Designing a minibinder for a Peribacillus DUF4915 protein

An exposed strand poses a double chemical problem. Its backbone needs hydrogen-bond partners to replace water, while its side chains, here a mix of oily, polar and charged groups, each need suitable neighbours. The target is a DUF4915 domain-containing protein from Peribacillus, possibly just one domain of it. Every structure and every change in binding described here comes from computation, with no measurement to confirm it.

Target sequence: MILEYSLQERKVVKICHDKLLQPHSVLHYDNKIFYCVSGEFLVKRNEEDIFKCLGYTRGLAVRNQTLFVGQSESRQIPVLLNKHTNILLDCGIYVHDISTKLSSFIHIPSEEIYGILVI

Starting binder, 91 residues: GRRIDYALIEVDDRDRIEDVNLPVYPDDDDDDDAVPVMVFIPLGGLTPDEVARDPAGLVAFVKNPRVRRKAARELRDIARAVRDVLARLNQ

Predicted complex (target, then binder):
């Protein structure tokens, strides 16, 4: 689930998404909430699926119309095979244009990506 | 909104905190045009009690000491708030 915590009120004020399979990498951008649903190989913007791939999504950044999505070699492969018939295990970063839906993939020789920062 | 008032918290299906995305305003001014430092804290599935035990250690990677201290304080309050929500949901 994703919780909104108000800094001003010092309490949780909303449960935004309460039935997510392994949500990760939540961020605010342009008055929208972006997050990975790692177990579904998804990135969502509010309630909208804006990116889907064939591997475990974790690590997310957005700048303008460009989405940066991490994909990892998951250690939970047996659980994922219950839900998916094809799983990419390559570790790397998708550079995805939200408007054109064109993507490229940059391979990273590692097992996992936990986060992405765009400076 | 120009000022971000909300931290976003991801909690997994085991009631563990996975990630926190926390706006920190290092200065105590009320400028609506102030830009926060967004602190992304990958906790990797800690319980609220584990987070509250050493929030300063969990944000030790933050370079700016004012941002780091504020982030640690906010993270502690967040952990307590999440604990309270989880207690209500599990009754």

The binder's first strand pairs with the target's N-terminal strand through backbone hydrogen bonds to Met1, Leu3 and Tyr5. The binder's second strand reaches target Val26 and Arg58, and its third helix covers target Tyr5, Val12 and Ile15. All mutations are in the binder, and each mutant is compared with the parent sequence, the best design up to that point.

1. What does p.Glu10Tyr do in the first strand, where glutamate rests against target Ile2 and His24? The prediction is essentially unchanged, and the parent sequence stays. Tyrosine keeps both neighbours and adds target Gln22 and Pro23, so a wider footprint does not necessarily help.

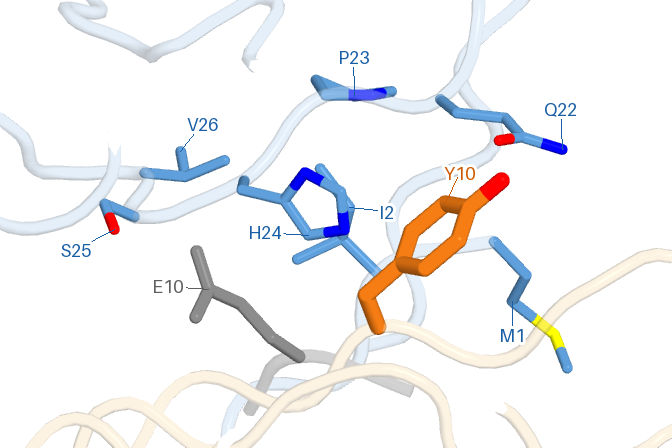
The p.Glu10Tyr site near target Ile2, Gln22, Pro23 and His24, with the old side chain gray, the new one orange and target residues blue. Here and below, any dashes link polar atoms that lie close in one sampled model; the description keeps to bonds found in a majority of the models.

2. How does p.Gly1Asp fare at the binder's N-terminus, where glycine only grazes target Asn31? It comes out level, and is not kept. Aspartate finds no lasting partner, although binder Tyr6 now meets target His28. The terminus is probably too peripheral to matter much.

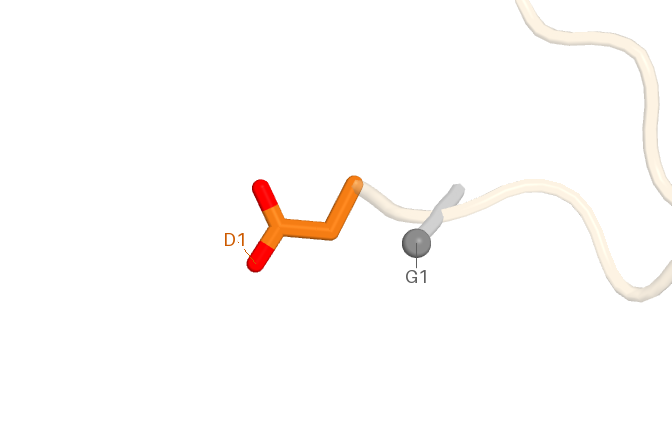
The p.Gly1Asp site, with the old binder overlaid on the new pose and no target residue close enough to draw.

3. What happens when p.Leu8Tyr, p.Ile9Leu and p.Asp77Tyr are combined? First-strand Leu8 touches target Glu4 and Val26, Ile9 pairs with target Leu3 and touches Tyr5, and helical Asp77 forms a salt bridge with target Arg10. The mutant is a better predicted binder and becomes the parent sequence. Tyr8 hydrogen-bonds to target Glu4 and extends to Cys16, His28 and Ile33. Leu9 keeps the backbone pairing, Tyr77 lies against target Arg10, and binder Glu18 gains a hydrogen bond to target His24. Fuller coverage of the surface at position 8 is a plausible cause, but the three mutations cannot be separated.

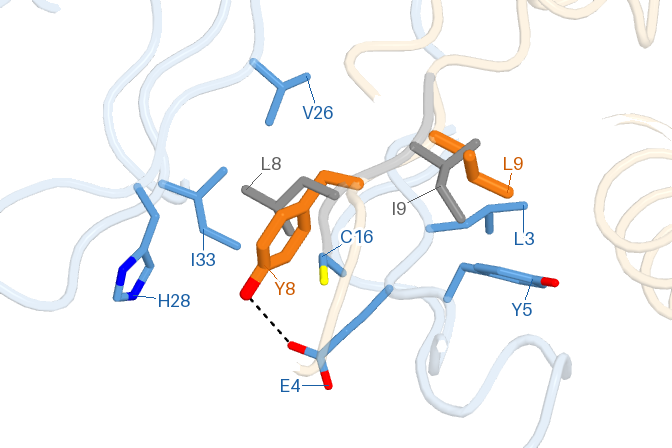
Mutations p.Leu8Tyr and p.Ile9Leu beside target Leu3, Glu4, Tyr5, Cys16, Val26, His28 and Ile33.

4. What follows from p.Asp19Leu in the second strand, where aspartate makes a salt bridge with target Arg58? The result is a predicted loss. Leucine merely brushes target Ser25, and binder Glu18 loses its hydrogen bond to target His24. An oily side chain seems ill suited to these polar surroundings.

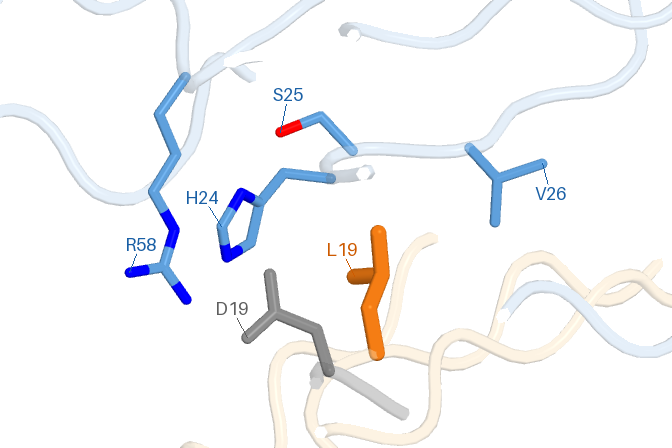
Mutation p.Asp19Leu near target His24, Ser25, Val26 and Arg58.

5. How does p.Asp5Asn affect a loop residue whose backbone hydrogen-bonds to that of target Leu7? The mutant outperforms in silico and is carried forward. Asparagine keeps that bond. Binder Ala7 and Leu9 regain contact with target Tyr5 and Leu3, while binder Asp19 trades target Arg58 for the backbone of Ser25. The local contacts do not explain the gain, though a neutral amide may be easier to shield from water than a carboxylate.

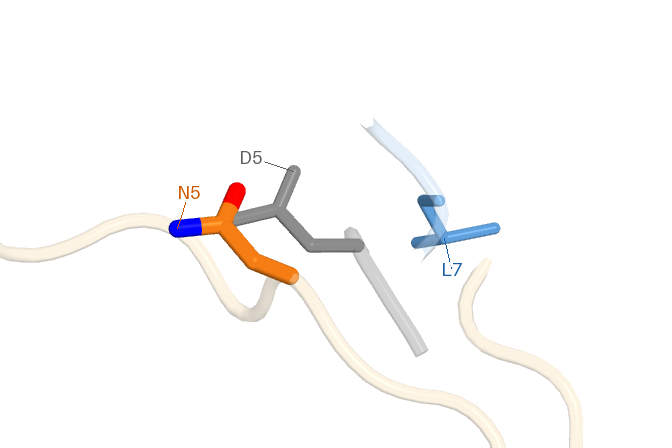
Mutation p.Asp5Asn beside target Leu7.

6. Where do p.Asp19Tyr, p.Arg73Gln and p.Tyr77Asp lead? Asp19 hydrogen-bonds to the backbone of target Ser25, while in the helix Arg73 sits near the like charge of target Arg10 and Tyr77 leans on that arginine. The predicted loss is large. Tyr19 touches target His24 and Arg58, Gln73 has no regular partner, and Asp77 restores the salt bridge to Arg10. Binder Tyr8, however, leaves target His28 and Ile33. Better charge matching apparently cannot offset the lost packing and hydrogen bond.

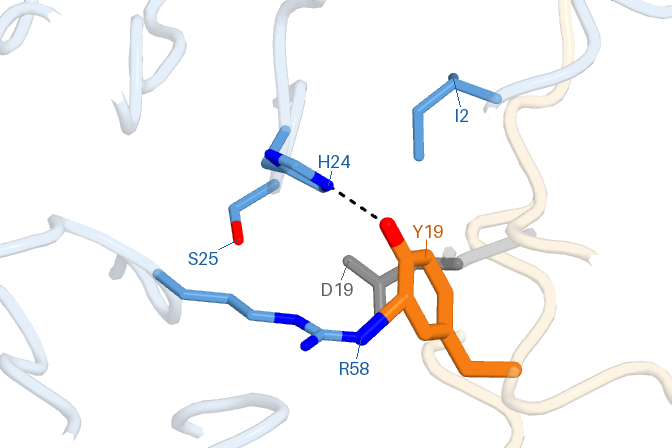
Mutation p.Asp19Tyr near target Ile2, His24, Ser25 and Arg58.

7. What comes of p.Tyr6Arg with p.Tyr8Phe in the first strand? Tyr6 covers target Glu4, Ser6 and Val13, and Tyr8 hydrogen-bonds to target Glu4 while touching Val26, His28 and Ile33. The pair comes out ahead in the prediction, giving a new parent sequence. Arg6 keeps the old neighbours and adds a salt bridge to target Glu4 and a hydrogen bond to Ser6. Phe8 retains the packing without the hydroxyl, and binder Asn5 and Tyr77 gain hydrogen bonds to target Gln8 and Arg10. Arginine may take over as the glutamate's polar partner, though neither mutation is tried alone.

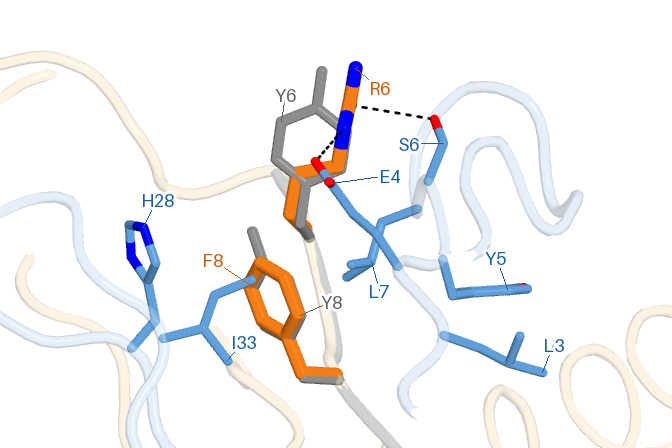
Mutations p.Tyr6Arg and p.Tyr8Phe near target Glu4, Ser6, His28 and Ile33.

8. What is the effect of p.Leu22Asp, at a second-strand leucine that only skims target Leu7? By the model, the mutant is far less likely to bind. No reliable bound arrangement emerges. So slight a contact cannot explain this, and the leucine may instead support the binder's own fold.

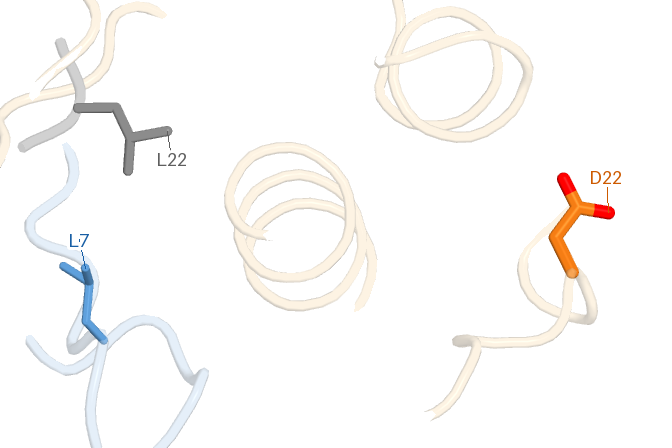
Mutation p.Leu22Asp near target Leu7, with the mutant overlaid on the earlier pose.

9. How do p.Phe8Asn and p.Leu9Ile perform together? Phe8 nestles among target Glu4, Val26, His28 and Ile33, and Leu9 pairs with target Leu3. The mutant underperforms badly in silico. Asn8 makes only glancing contacts, Ile9 keeps the backbone bond and touches target Tyr5, and binder Glu10 loses its hold on target Val26. Since isoleucine served in the starting design, the missing ring is the likelier cause.

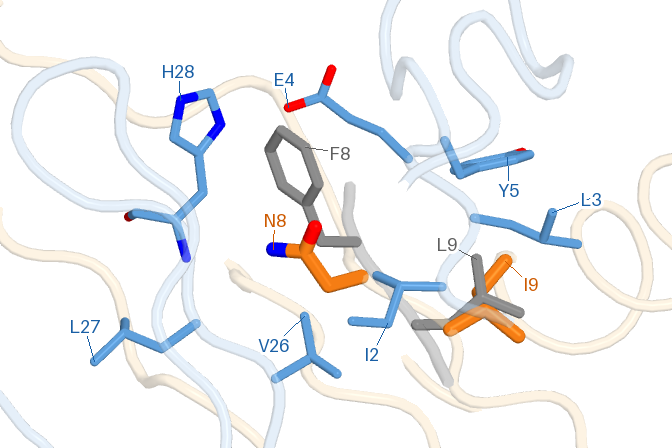
Mutations p.Phe8Asn and p.Leu9Ile near target Leu3, Glu4, Tyr5, Val26 and His28.

10. What does p.Pro23Ala change in the second strand, where proline lies against target Leu7? The prediction hardly moves, and proline is retained. Alanine scarcely reaches the leucine, and binder Asn5 loses its hydrogen bond to target Gln8, suggesting that neither contact contributes much.

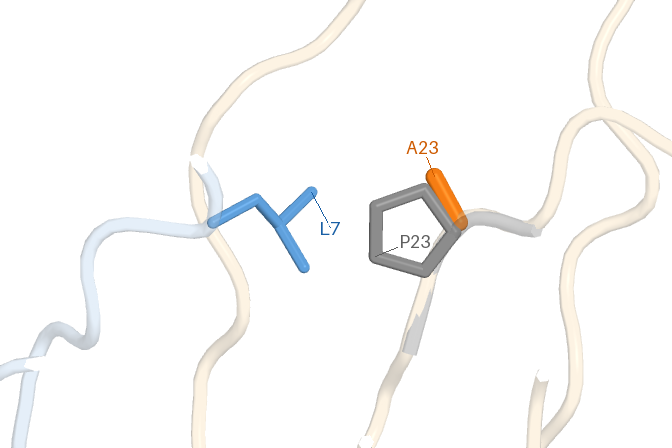
Mutation p.Pro23Ala beside target Leu7.

11. What about p.Leu22Lys, a positive charge in place of the leucine that skims target Leu7? The mutant is a much poorer predicted binder. Lysine has no consistent target partner, the binder settles in a different position, and its Ala7 and Val11 lose side-chain contact with target Tyr5 and Leu3. Both charges fare badly here, which fits a structural role for leucine.

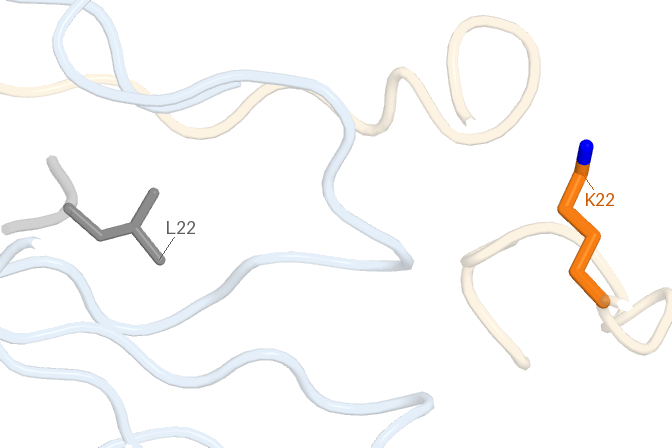
The p.Leu22Lys site, with the old binder overlaid on the new pose and no target residue within drawing range.

12. What results from p.Asp12Phe plus p.Tyr77Glu? First-strand Asp12 grazes target Pro23, while Tyr77 both leans on and hydrogen-bonds to target Arg10. This mutant comes out far behind in the prediction. Phe12 finds no stable contact, Glu77 touches Arg10 without a salt bridge, and binder Glu74 loses its hydrogen bond to target Tyr5. Either an unpartnered oily ring or a less well anchored helix could be responsible.

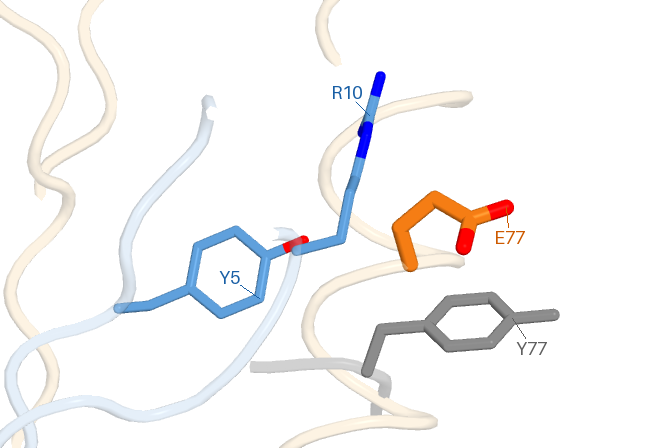
Mutation p.Tyr77Glu beside target Tyr5 and Arg10.

13. How does the binder respond to p.Phe8Val with p.Tyr77Trp, replacing the ring beside target Val26, His28 and Ile33 and the tyrosine bonded to target Arg10? A large predicted loss follows. Val8 only brushes target Ile2 and Leu3, Trp77 touches Arg10 without hydrogen bonding, and binder Arg6 loses its bond to target Ser6. Valine is probably too short to fill the ring's place, though tryptophan may share the blame.

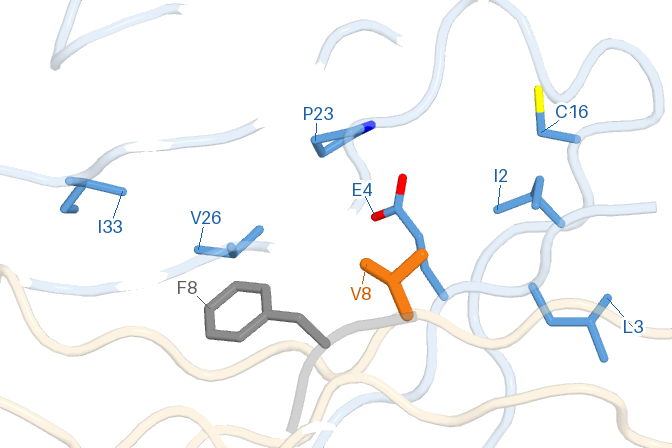
Mutation p.Phe8Val near target Ile2, Leu3, Glu4, Val26 and Ile33.

14. What do p.Ala7Glu, p.Phe8Met and p.Glu18Ile do together? Ala7 pairs with and touches target Tyr5, Phe8 occupies the patch around target Val26 and Ile33, and second-strand Glu18 hydrogen-bonds to target His24. The mutant is much less likely to bind, by the model, which cannot place it with confidence. Crowding at position 7, loss of the ring and loss of the histidine's partner are all possible reasons.

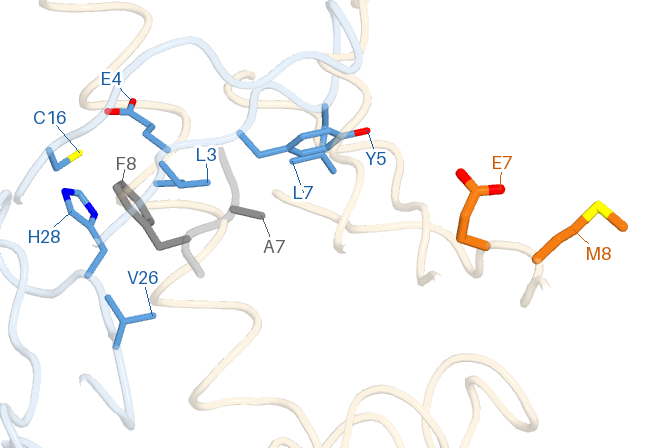
Mutations p.Ala7Glu and p.Phe8Met near target Glu4, Tyr5, Val26 and His28, with the mutant overlaid on the earlier pose.

15. How does the trio p.Phe8Pro, p.Tyr77Asp and p.Val85Tyr fare? Phe8 touches target Glu4, Val26, His28 and Ile33, while helical Tyr77 and Val85 meet target Arg10 and Val12. It falls far behind in the prediction, with no dependable model of the complex. Proline lacks a backbone NH and tends to disrupt strands, making it a suspect, although both helix mutations could contribute.

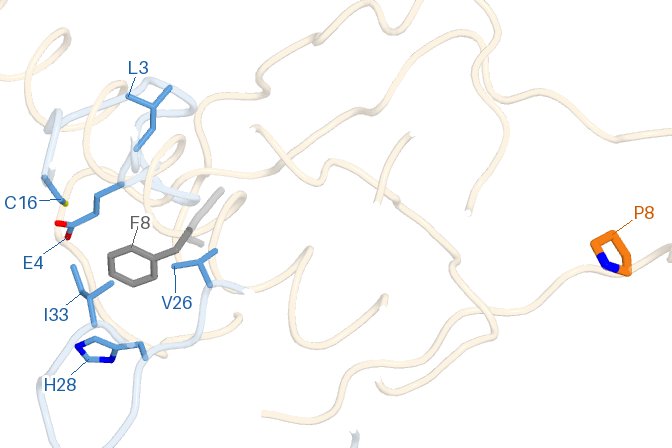
Mutation p.Phe8Pro near target Glu4, Val26, His28 and Ile33, with the mutant overlaid on the earlier pose.

16. What happens with p.Tyr77Leu and p.Ile78Asn, helix neighbours that contact target Arg10 and Tyr5 respectively? The mutant strongly underperforms in silico, and its placement on the target is uncertain. Leucine cannot hydrogen-bond to the arginine, and asparagine puts a polar group where an oily one covered the target's ring, so both may loosen the helix.

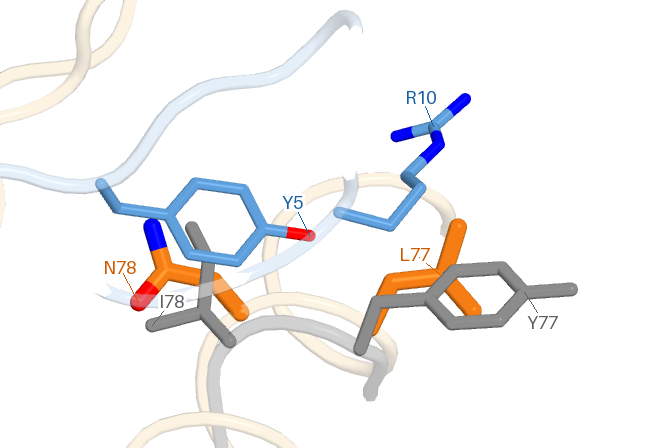
Mutations p.Tyr77Leu and p.Ile78Asn near target Tyr5 and Arg10, with the mutant overlaid on the earlier pose.

17. What is the outcome of p.Glu10Tyr, p.Glu18Tyr and p.Asp19Ser? Glu10 by now hydrogen-bonds to the backbone of target Ser25 and Val26, Glu18 to target His24, and Asp19 to the backbone of target Ser25. The combination brings a steep predicted loss. The binder moves, Tyr10 touches only target Ile2, and neither Tyr18 nor Ser19 holds a contact. As p.Glu10Tyr alone was neutral in an earlier parent sequence, dismantling the whole polar network is the likelier explanation.

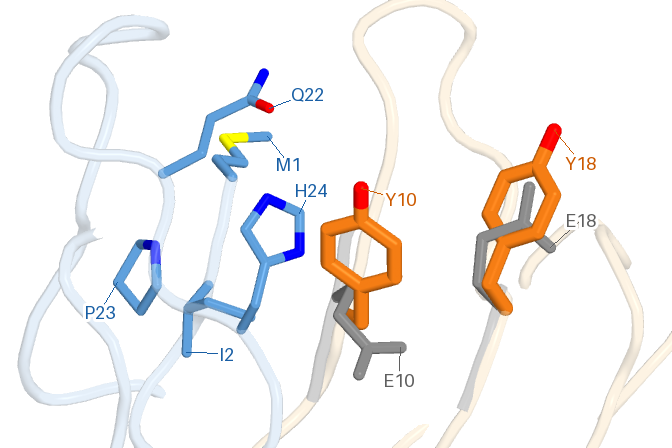
Mutations p.Glu10Tyr and p.Glu18Tyr near target Ile2, Pro23 and His24, with the old binder overlaid on the new pose.

18. What do p.Leu22Phe and p.Tyr77Ala yield, given that Leu22 skims target Leu7 and Tyr77 hydrogen-bonds to target Arg10? They make a far poorer predicted binder. Phe22 stays clear of the target, Ala77 touches Arg10 without bonding, and binder Ala7 and Leu9 lose side-chain contact with target Tyr5 and Leu3. Position 22 may need leucine's shape as well as its oiliness, but the lost tyrosine could equally be the cause.

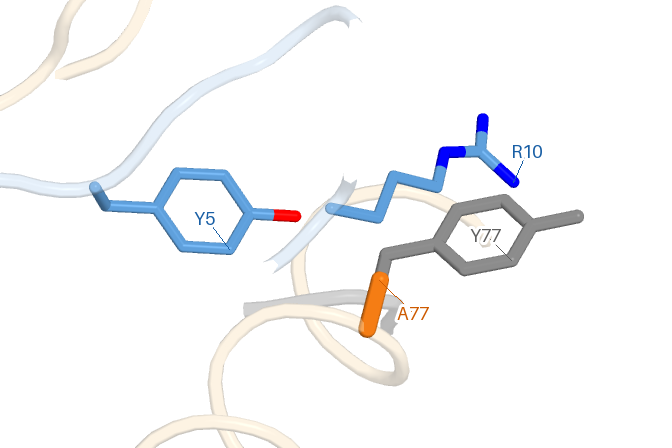
Mutation p.Tyr77Ala beside target Tyr5 and Arg10.

The best design is mutant 7, which carries p.Asp5Asn, p.Tyr6Arg, p.Leu8Phe, p.Ile9Leu and p.Asp77Tyr relative to the start. It is a far better predicted binder than the starting design, and its interface is modelled with confidence.

Final sequence: GRRINRAFLEVDDRDRIEDVNLPVYPDDDDDDDAVPVMVFIPLGGLTPDEVARDPAGLVAFVKNPRVRRKAARELRYIARAVRDVLARLNQ

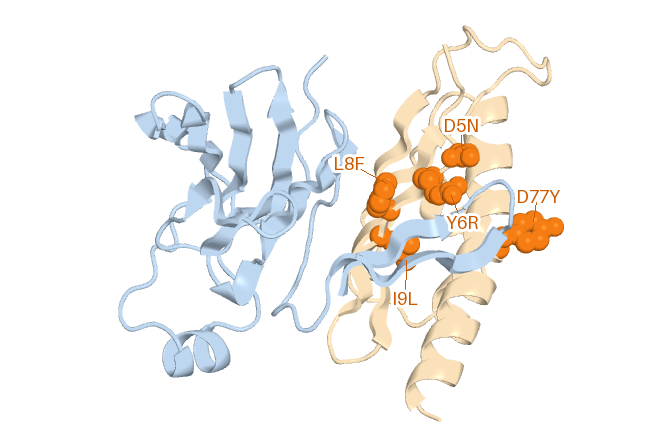
The whole final complex, with the target pale blue, the binder pale orange and the side chains that differ from the start as orange spheres.

For this target, the predictions favor a strand whose positions 7, 9 and 11 pair with the backbone of target Tyr5, Leu3 and Met1, preceded by a neutral asparagine at 5. Along it they favor arginine at 6, facing target Glu4 and Ser6, and an aromatic ring at 8, against target Val26, His28 and Ile33. Binder Glu10, Glu18 and Asp19 supply polar partners for the target loop from His24 to Val26. In the helix, the favored pattern is tyrosine at 77 beside target Arg10, with oily residues at 78, 85 and 89 over target Tyr5, Val12 and Ile15. The preferences at 6, 8 and 77 rest on combined mutations and are correspondingly less certain.

The predictions disfavor a charge at 22, despite its slight contact with the target, and leucine at 19. They also argue against giving up the ring at 8 or the tyrosine at 77, and against removing the acidic residues around the target loop all at once.